# Side-chain replacements at an antibody interface with a Salibacter nucleotidyltransferase domain

The surface covered by this antibody Fv combines a largely hydrophobic helix with neighboring strands that carry charged side chains. It belongs to a nucleotidyltransferase domain-containing protein from Salibacter. All structures and binding outcomes described here are computed, not measured.

Target sequence: MDHGLTQFTIDRIREILGRYPQVQKAILIGDRARGDYGDKTDIELALEGKDIDISLLFMIDNDLVDLLLPYEVDLIRFSRVKNPELKKHIEEEGETLFEK

Starting design: VH: EVKLEESGGGLVQPGGSMKLSCVASGFSDRIYAVNWVRQSPEKGLEWVAEIQFDKYDTVTYYAESVKGRFTISSDKSKRSVYLQMNNLRAEDTGIYFCSLRYSFVFYWGQGTLVTVSS VL: QAVVTQESALTTSPGETVTLTCRSSTGAITTNQYPNWVQEKPDHLFTGLIGGVSTREPGVPARFSGSLIGDKAALTITGAQTDDEAIYFCALYYSDHQVFGGGTKLTVL

Backbone model:
């Protein structure tokens, strides 16, 4: 899938996500998943797992910020998605970047 | 600089309604939560409600003492969070604070007084 | 629901080290409860101090530190100052609610 991310960047993200046993799966969504990206297009990740609360999101976000990427990594909790069109987008156009 | 401004407090009779507002600015729109916390001489600090923001969705939680009577909501275009309080009781009297949770940091507003009395 | 317990009052002197504690009725406090500390000064001026056990918030003086000690969360003031006279609250987070302690009134004489 063409999302414009280097394998090095993907591996760094996978290492961080792997530190958190609650995170079972991370799905790339949004503009990068659609192929609509530039050099500074943000990464959007839908996280799946057990007991992913906002405190965990803060911890993961802080680790990702420490990577000093030229774009942001936006986290959402897939289990909390209510919007049917967003759910459909994640299921049909999302690309799994991390899975235990 | 993070700024939080509460408004909407005042005097209300038991059984009445009131809507509090919190305008929050000066922070990233990434992941954050806004809480309402109240303070009274009898109970000290008491958490009331929380609204959590993901990029596309929100999650709300309520203290048991206010479930069914209070509703937390937001209008992102106005950078505002609201607390609709219905069927108010004397024990709801207190100073209501808006508190922003962002990363490891908690920011607090100045508070708005709600008095529920005949 | 959890009950969060703090000392009701403590007295210290300028230059001394004082430790305030926070205990949960449900068991040991860990990072999972995201323990945090808030200072209240007159009139109802609340300032966050410590989040996530030990992280000082921006602008908080280095004399304030947070830790876990045994089953409790702790706020230590190393070299207390008269301006540290205040009420200090501990808060714990659970997945769908949070609980504040009753607050510790610190007197610095």
């Amino acid at each position: 899938m063409d999302h414009g991310l280097t394998q090095f960047t993907i591996d760094r993200i996978r290492e961080i996500l792997g530190r958190y046993p609650q995170v079972q799966k991370a799905i790339l969504i949004g503009d990068r998943a659609r192929g609509d990206y530039g050099d500074k297009t943000d990464i959007e990740l839908a996280l799946e797992g057990k007991d992913i609360d906002i405190s965990l999101l803060f911890m993961i976000d802080n680790d990702l910020v420490d990577l000093l990427l030229p774009y942001e990594v936006d986290l959402i909790r897939f289990s909390r998605v209510k919007n049917p069109e967003l759910k459909k987008h994640i299921e049909e156009e999302g690309e799994t970047l991390f899975e235990k | 600089e993070v700024k939080l401004e509460e408004s909407g407090g005042g005097l209300v009779q038991p059984g009445g309604s009131m809507k509090l507002s919190c305008v929050a600015s000066g922070f990233s729109d990434r992941i954050y939560a806004v809480n309402w916390v109240r303070q009274s001489p009898e109970k000290g600090l008491e958490w009331v409600a929380e609204i959590q923001f993901d990029k596309y969705d929100t999650v709300t939680y309520y203290a048991e003492s206010v479930k069914g009577r209070f509703t937390i909501s937001s209008d992102k275009s106005k950078r505002s969070v609201y607390l609709q309080m219905n069927n108010l009781r004397a024990e709801d009297t207190g100073i209501y604070f808006c508190s922003l949770r962002y990363s490891f940091v908690f920011y607090w507003g100045q508070g708005t007084l709600v008095t529920v009395s005949s | 629901q959890a009950v969060v317990t703090q000392e009701s009052a403590l007295t210290t002197s300028p230059g001394e080290t004082v430790t305030l504690t926070c205990r949960s009725s449900t068991g040991a406090i860990t990072t999972n409860q995201y323990p945090n500390w808030v200072q209240e000064k007159p009139d109802h001026l609340f300032t966050g101090l410590i989040g996530g056990v030990s992280t000082r918030e921006p602008g908080v003086p280095a004399r304030f530190s947070g830790s876990l000690i045994g089953d409790k969360a702790a706020l230590t003031i190393t070299g207390a100052q008269t301006d540290d006279e205040a009420i200090y609250f501990c808060a714990l987070y659970y997945s769908d609610h949070q609980v504040f302690g009753g607050g510790t009134k610190l007197t610095v004489l």

Numbering runs sequentially along each chain rather than following an antibody scheme. The target helix presents I54, S55, L57, F58, M59, D61 and N62, while the strands present E44, D74, I76 and R77. Each variant is made from, and compared with, the best design so far.

## 1. Heavy-chain R30 and Y56

Predicted binding with heavy-chain R30->G and Y56->L holds. Glycine at CDR-H1 position 30 gives up salt bridges to target D61, E72 and D74. Leucine at CDR-H2 position 56 cannot keep tyrosine's hydrogen bond to target E44, and shifts from I76 and L86 toward R80 and V81. The lost polar contacts appear dispensable here, but the starting design is retained.

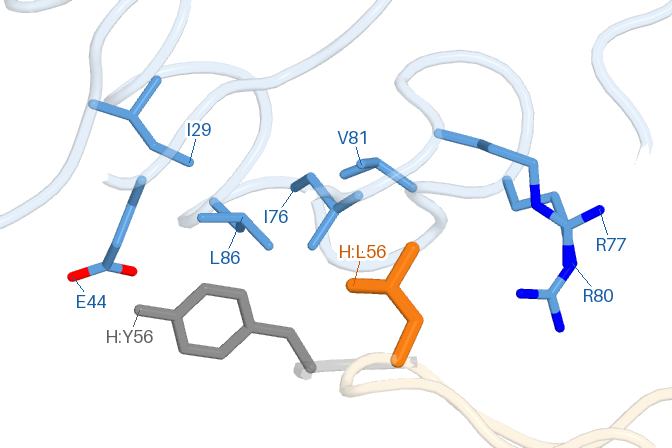
Heavy-chain Y56->L near target E44, I76, R80 and V81, with the old side chain gray, the new one orange and target residues blue. Throughout, dashed lines are the polar contacts of just the one model drawn; the discussion ignores those that don't recur across predictions.

## 2. Heavy-chain Y56 and R101

Consider heavy-chain Y56->I with R101->K. The pair is predicted to hurt binding. Isoleucine keeps only the packing on target I76. In CDR-H3, lysine trades arginine's hydrogen bond to target S55 and contact with F58 for a salt bridge to D53 and contact with I54. That new charge pair seems insufficient compensation.

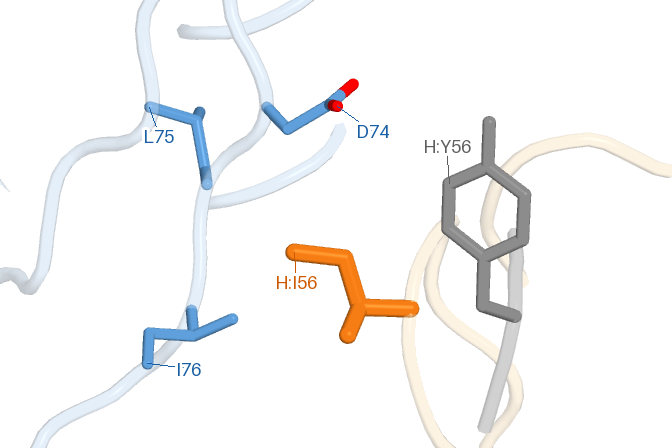
Heavy-chain Y56->I near target D74, L75 and I76, with the old binder laid onto the new pose.

## 3. Heavy-chain I31 and Y56

The modelled interaction of the heavy-chain I31->G, Y56->F variant loses much of its strength. Isoleucine lies against target I54, L57, F58, D61 and L75, whereas glycine only grazes F58. Phenylalanine still covers target I76 and L86 but lacks the hydroxyl for E44. The uncovered hydrophobic patch is a plausible cause, although neither replacement is isolated.

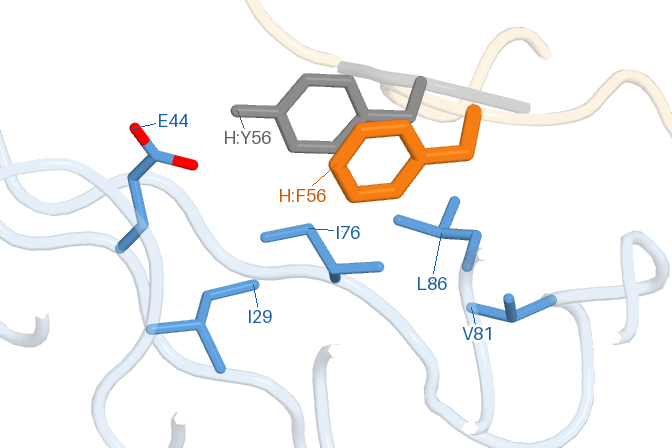
Heavy-chain Y56->F near target E44, I76, V81 and L86.

## 4. Heavy-chain Y56 and D57

In the model, heavy-chain Y56->P and D57->Y render the binder far less sticky. No reliable complex emerges, so new contacts cannot be described. Proline may distort CDR-H2, or tyrosine may fit poorly where aspartate only skirts the target's R80 region.

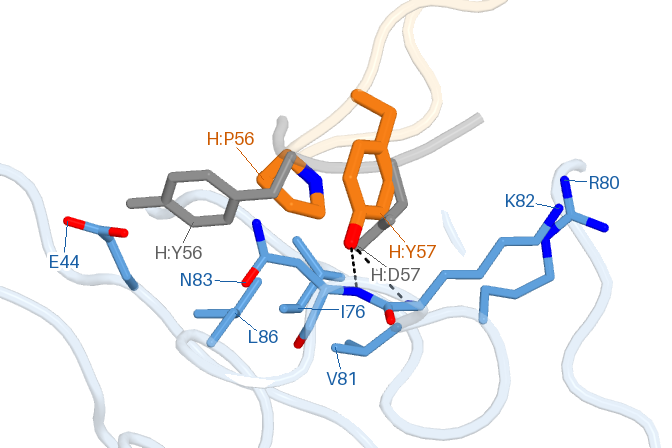
Heavy-chain Y56->P and D57->Y, with target E44, I76, R80 and L86.

## 5. Heavy-chain R30 and Y32

Computed binding with heavy-chain R30->S and Y32->F is essentially unchanged, and the starting design stays. Serine makes no lasting contact, again suggesting that arginine's salt bridges add little, perhaps because water competes for them. Phenylalanine, like tyrosine, only brushes target I54 and F58.

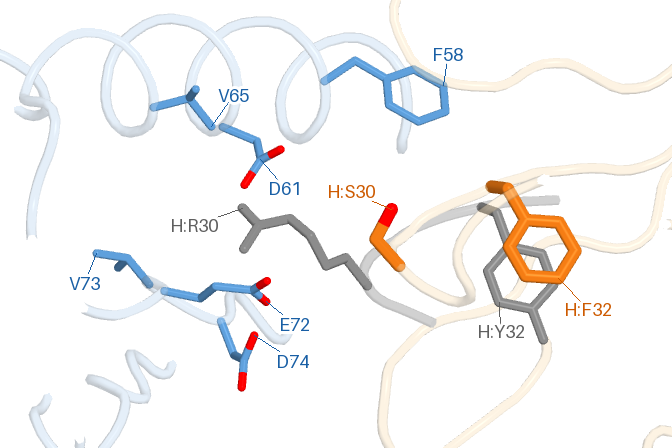
Heavy-chain R30->S and Y32->F near target F58, D61, E72 and D74.

## 6. Heavy-chain Y56 and R101

Next come heavy-chain Y56->L and R101->F. They are predicted to hurt binding severely. Leucine contacts target I76 and L86, while phenylalanine packs against I54 and F58 but cannot hydrogen-bond to S55. Since the same leucine is tolerated in variant 1, suspicion falls on losing arginine, whose long stem and polar tip suit this mixed surface.

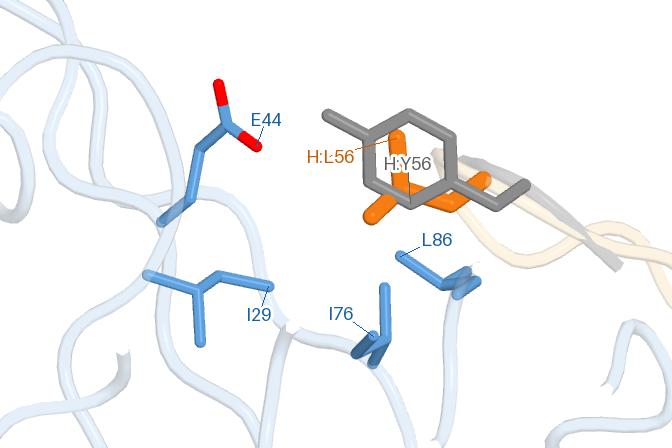
Heavy-chain Y56->L near target I29, E44, I76 and L86.

## 7. Heavy-chain Y32 and K55

The heavy-chain Y32->I, K55->N variant falls far below the best design so far in predicted strength. Its docking is too uncertain to interpret. Lysine originally bridges target E44 and D74, which a short, neutral asparagine is unlikely to do, though losing the ring at heavy-chain position 32 may also matter.

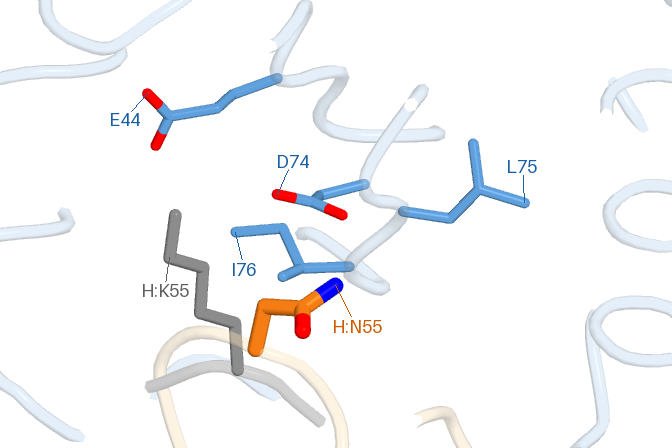
Heavy-chain K55->N, with target E44, D74, L75 and I76.

## 8. Heavy-chain R30 and Y32

Heavy-chain R30->Y and Y32->V make the modelled binder less sticky. Tyrosine exchanges arginine's salt bridges for packing on target D74 and a hydrogen bond to the L75 backbone. Valine remains marginal to target I54 and F58. The contacts do not explain the decline, since other variants lose those salt bridges harmlessly.

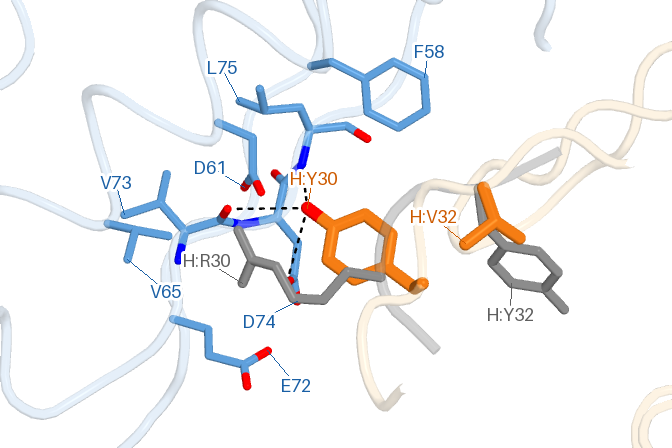
Heavy-chain R30->Y and Y32->V near target F58, D61, D74 and L75.

## 9. Heavy-chain I31 and D54

Predicted binding with heavy-chain I31->L and D54->W improves. Leucine keeps the hydrophobic contacts with target I54, L57 and F58. Tryptophan gives up aspartate's salt bridge to target R77 but spreads across D53, I54, L57 and R77, while heavy-chain D57 gains a salt bridge to target R80. Either replacement could be responsible, and both carry forward.

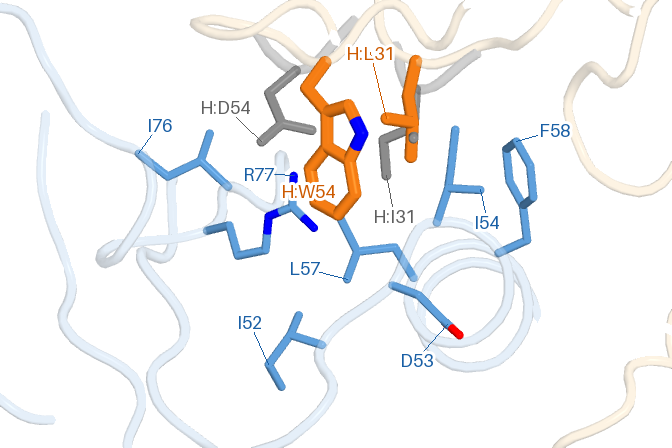
Heavy-chain I31->L and D54->W near target I54, L57, F58 and R77.

## 10. Heavy-chain W54 and light-chain Y34

Consider the reversion heavy-chain W54->D together with light-chain Y34->F. The combination is predicted to help binding. Aspartate rests on target I76, and heavy-chain Q52 recovers its hydrogen bond to target R77. In CDR-L1, phenylalanine keeps target S55 and M59 but releases F58. Both replacements are adopted. Tryptophan's broad contact thus appears unnecessary, and this design differs from the start only by heavy-chain L31 and light-chain F34.

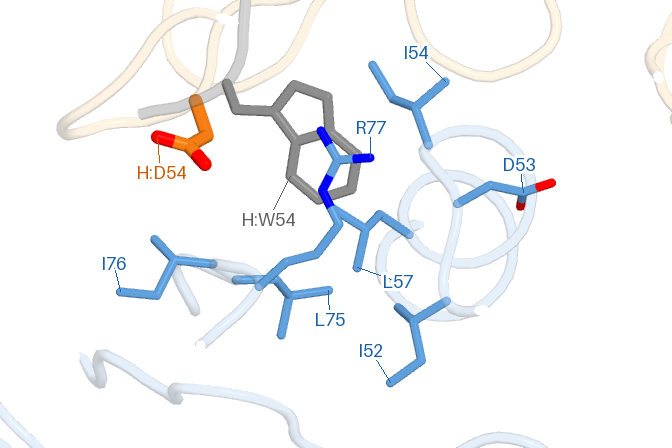
Heavy-chain W54->D near target I54, L57, I76 and R77.

## 11. Heavy-chain A33 and light-chain Y93

The computed interaction of the heavy-chain A33->L, light-chain Y93->L variant weakens. Both positions previously make only glancing contact. The heavy-chain leucine now presses on target I54 and F58, and the CDR-L3 leucine on S55. Heavy-chain R101 loses its hold on target S55, so the new packing may displace a more useful interaction.

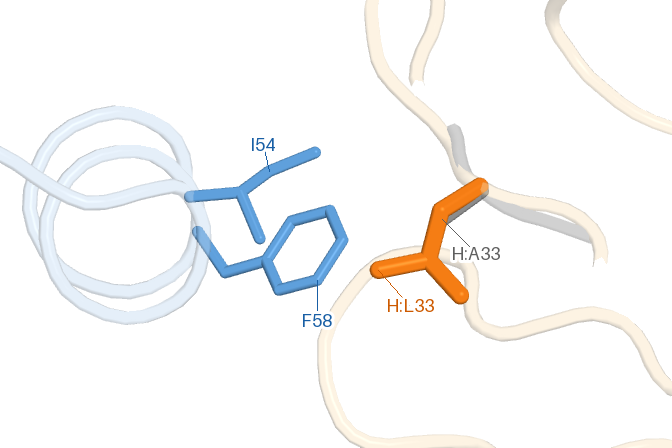
Heavy-chain A33->L beside target I54 and F58.

## 12. Heavy-chain F104 and light-chain S95

In the model, heavy-chain F104->S and light-chain S95->A leave the binder much less sticky. The CDR-H3 phenylalanine covers target M59 and N62, whereas serine offers only a hydrogen bond to N62. Light-chain position 95 stays peripheral to target D53, making the lost aromatic surface the likelier cause.

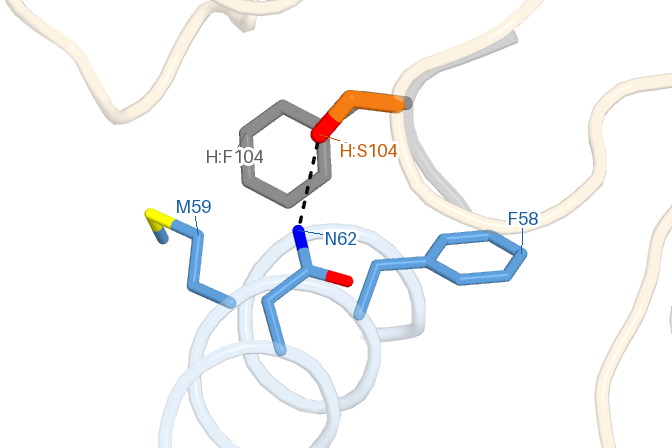
Heavy-chain F104->S near target F58, M59 and N62.

## 13. Heavy-chain Q52 and light-chain Y93

Binding with heavy-chain Q52->E and light-chain Y93->H is predicted to improve. Glutamate preserves the packing on target I54 and turns the hydrogen bond to R77 into a salt bridge. Heavy-chain T58 also gains a backbone hydrogen bond to target K82. Histidine, like tyrosine, scarcely reaches target S55, so charge pairing is the more evident explanation, though it is not tested alone. Both replacements carry forward.

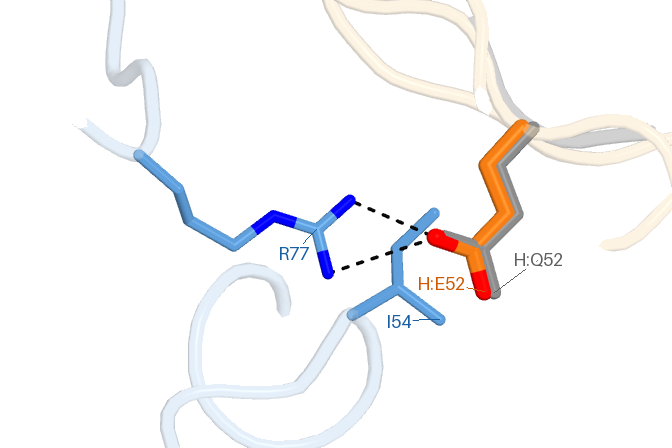
Heavy-chain Q52->E beside target I54 and R77.

## 14. Heavy-chain V59 and F104

Now take heavy-chain V59->L and F104->Y. They leave predicted binding about the same and are not adopted. Leucine maintains the packing on target R80, although heavy-chain Y61 loses its hydrogen bond there. Tyrosine covers target M59 and N62 as phenylalanine does, consistent with a ring being the useful feature.

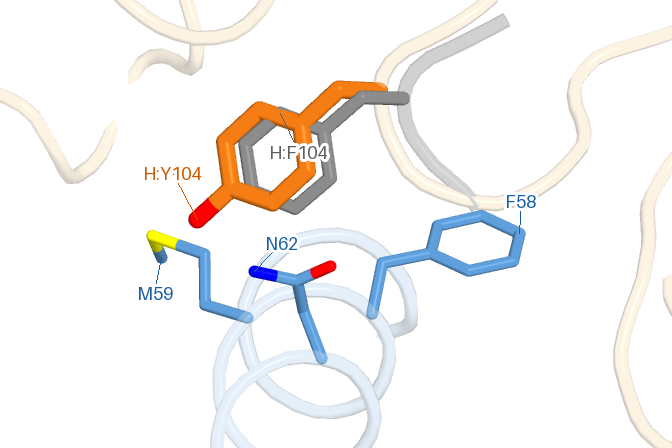
Heavy-chain F104->Y near target F58, M59 and N62.

## 15. Heavy-chain E52 and Y56

The modelled interaction of the heavy-chain E52->W, Y56->F variant is far weaker than that of the best design so far. Tryptophan contacts target I54, L57 and R77 but forfeits the salt bridge. Phenylalanine retains target I76 and L86 without the E44 hydrogen bond, and hydrogen bonds to R80 and K82 also disappear. Added hydrophobic bulk apparently cannot offset these polar losses.

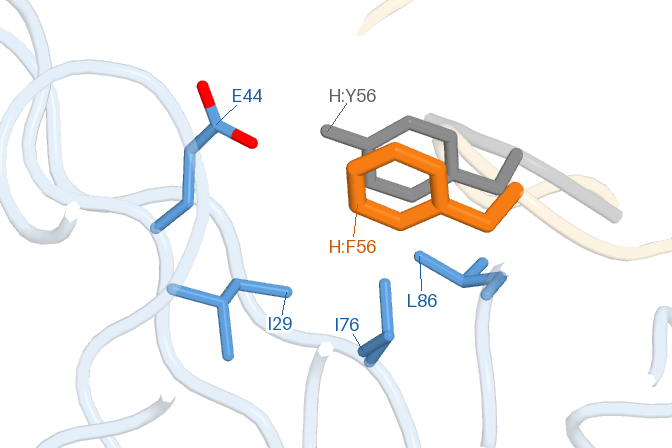
Heavy-chain Y56->F near target I29, E44, I76 and L86.

## 16. Heavy-chain D57 and light-chain S95

Heavy-chain D57->N and light-chain S95->N render the modelled binder no more or less sticky, and neither is kept. Both positions move from slight to closer contact, the first packing against target R80 and V81 and the second hydrogen-bonding to D51. Loss of the backbone hydrogen bond to target K82 may cancel these gains.

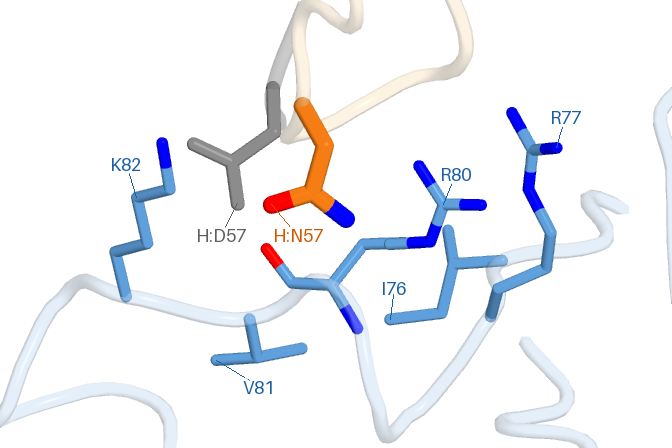
Heavy-chain D57->N near target R77, R80, V81 and K82.

## 17. Heavy-chain E52 and light-chain S95

Predicted binding with heavy-chain E52->F and light-chain S95->K worsens sharply. Phenylalanine abandons the target R77 salt bridge for I54, L57 and F58, while heavy-chain L31 loses target I54. Lysine hardly engages target D51 or D53. As in variant 15, an aromatic residue at heavy-chain position 52 may both remove a charge pair and disturb its neighbors.

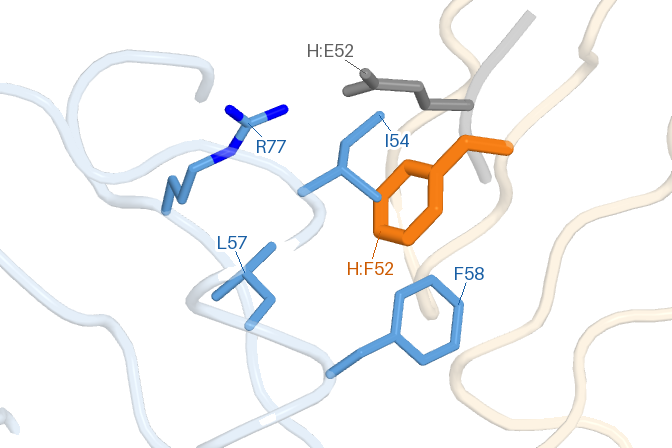
Heavy-chain E52->F near target I54, L57, F58 and R77.

## The resulting design and the target's preferences

The best design overall is variant 13, which carries heavy-chain I31->L and Q52->E with light-chain Y34->F and Y93->H. Its interface is confidently modelled, and its predicted binding is far better than that of the starting design.

Final design: VH: EVKLEESGGGLVQPGGSMKLSCVASGFSDRLYAVNWVRQSPEKGLEWVAEIEFDKYDTVTYYAESVKGRFTISSDKSKRSVYLQMNNLRAEDTGIYFCSLRYSFVFYWGQGTLVTVSS VL: QAVVTQESALTTSPGETVTLTCRSSTGAITTNQFPNWVQEKPDHLFTGLIGGVSTREPGVPARFSGSLIGDKAALTITGAQTDDEAIYFCALHYSDHQVFGGGTKLTVL

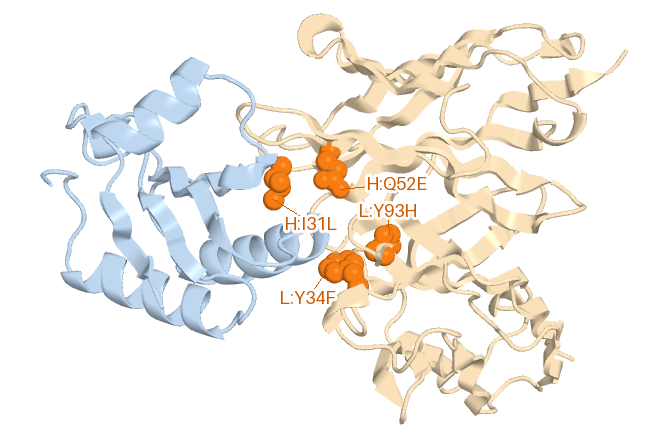
The whole final complex, with the target pale blue, the binder pale orange and side chains that differ from the start as orange spheres.

Because replacements come in pairs, preferences at single positions remain inferences. Along the target helix, the predictions favor an aliphatic residue at heavy-chain 31 against I54, L57 and F58, an aromatic ring at heavy-chain 104 over M59 and N62, and arginine at heavy-chain 101 reaching S55 and F58. Light-chain F34 extends this cover over target S55 and M59.

On the strands, they favor complementary charges, with heavy-chain E52 facing target R77 and heavy-chain K55 between target E44 and D74. Heavy-chain Y56 suits the mixed surface of target E44, I76 and L86, although leucine is tolerated in one pairing. Heavy-chain position 30 accepts small residues despite the salt bridges they forfeit.

The predictions disfavor stripping the side chains from heavy-chain 31 or 104, replacing heavy-chain K55 or R101, and introducing aromatic bulk at heavy-chain 52 or proline at 56. Additional contact appears to offer little when it displaces the helix packing or the polar interactions already in place.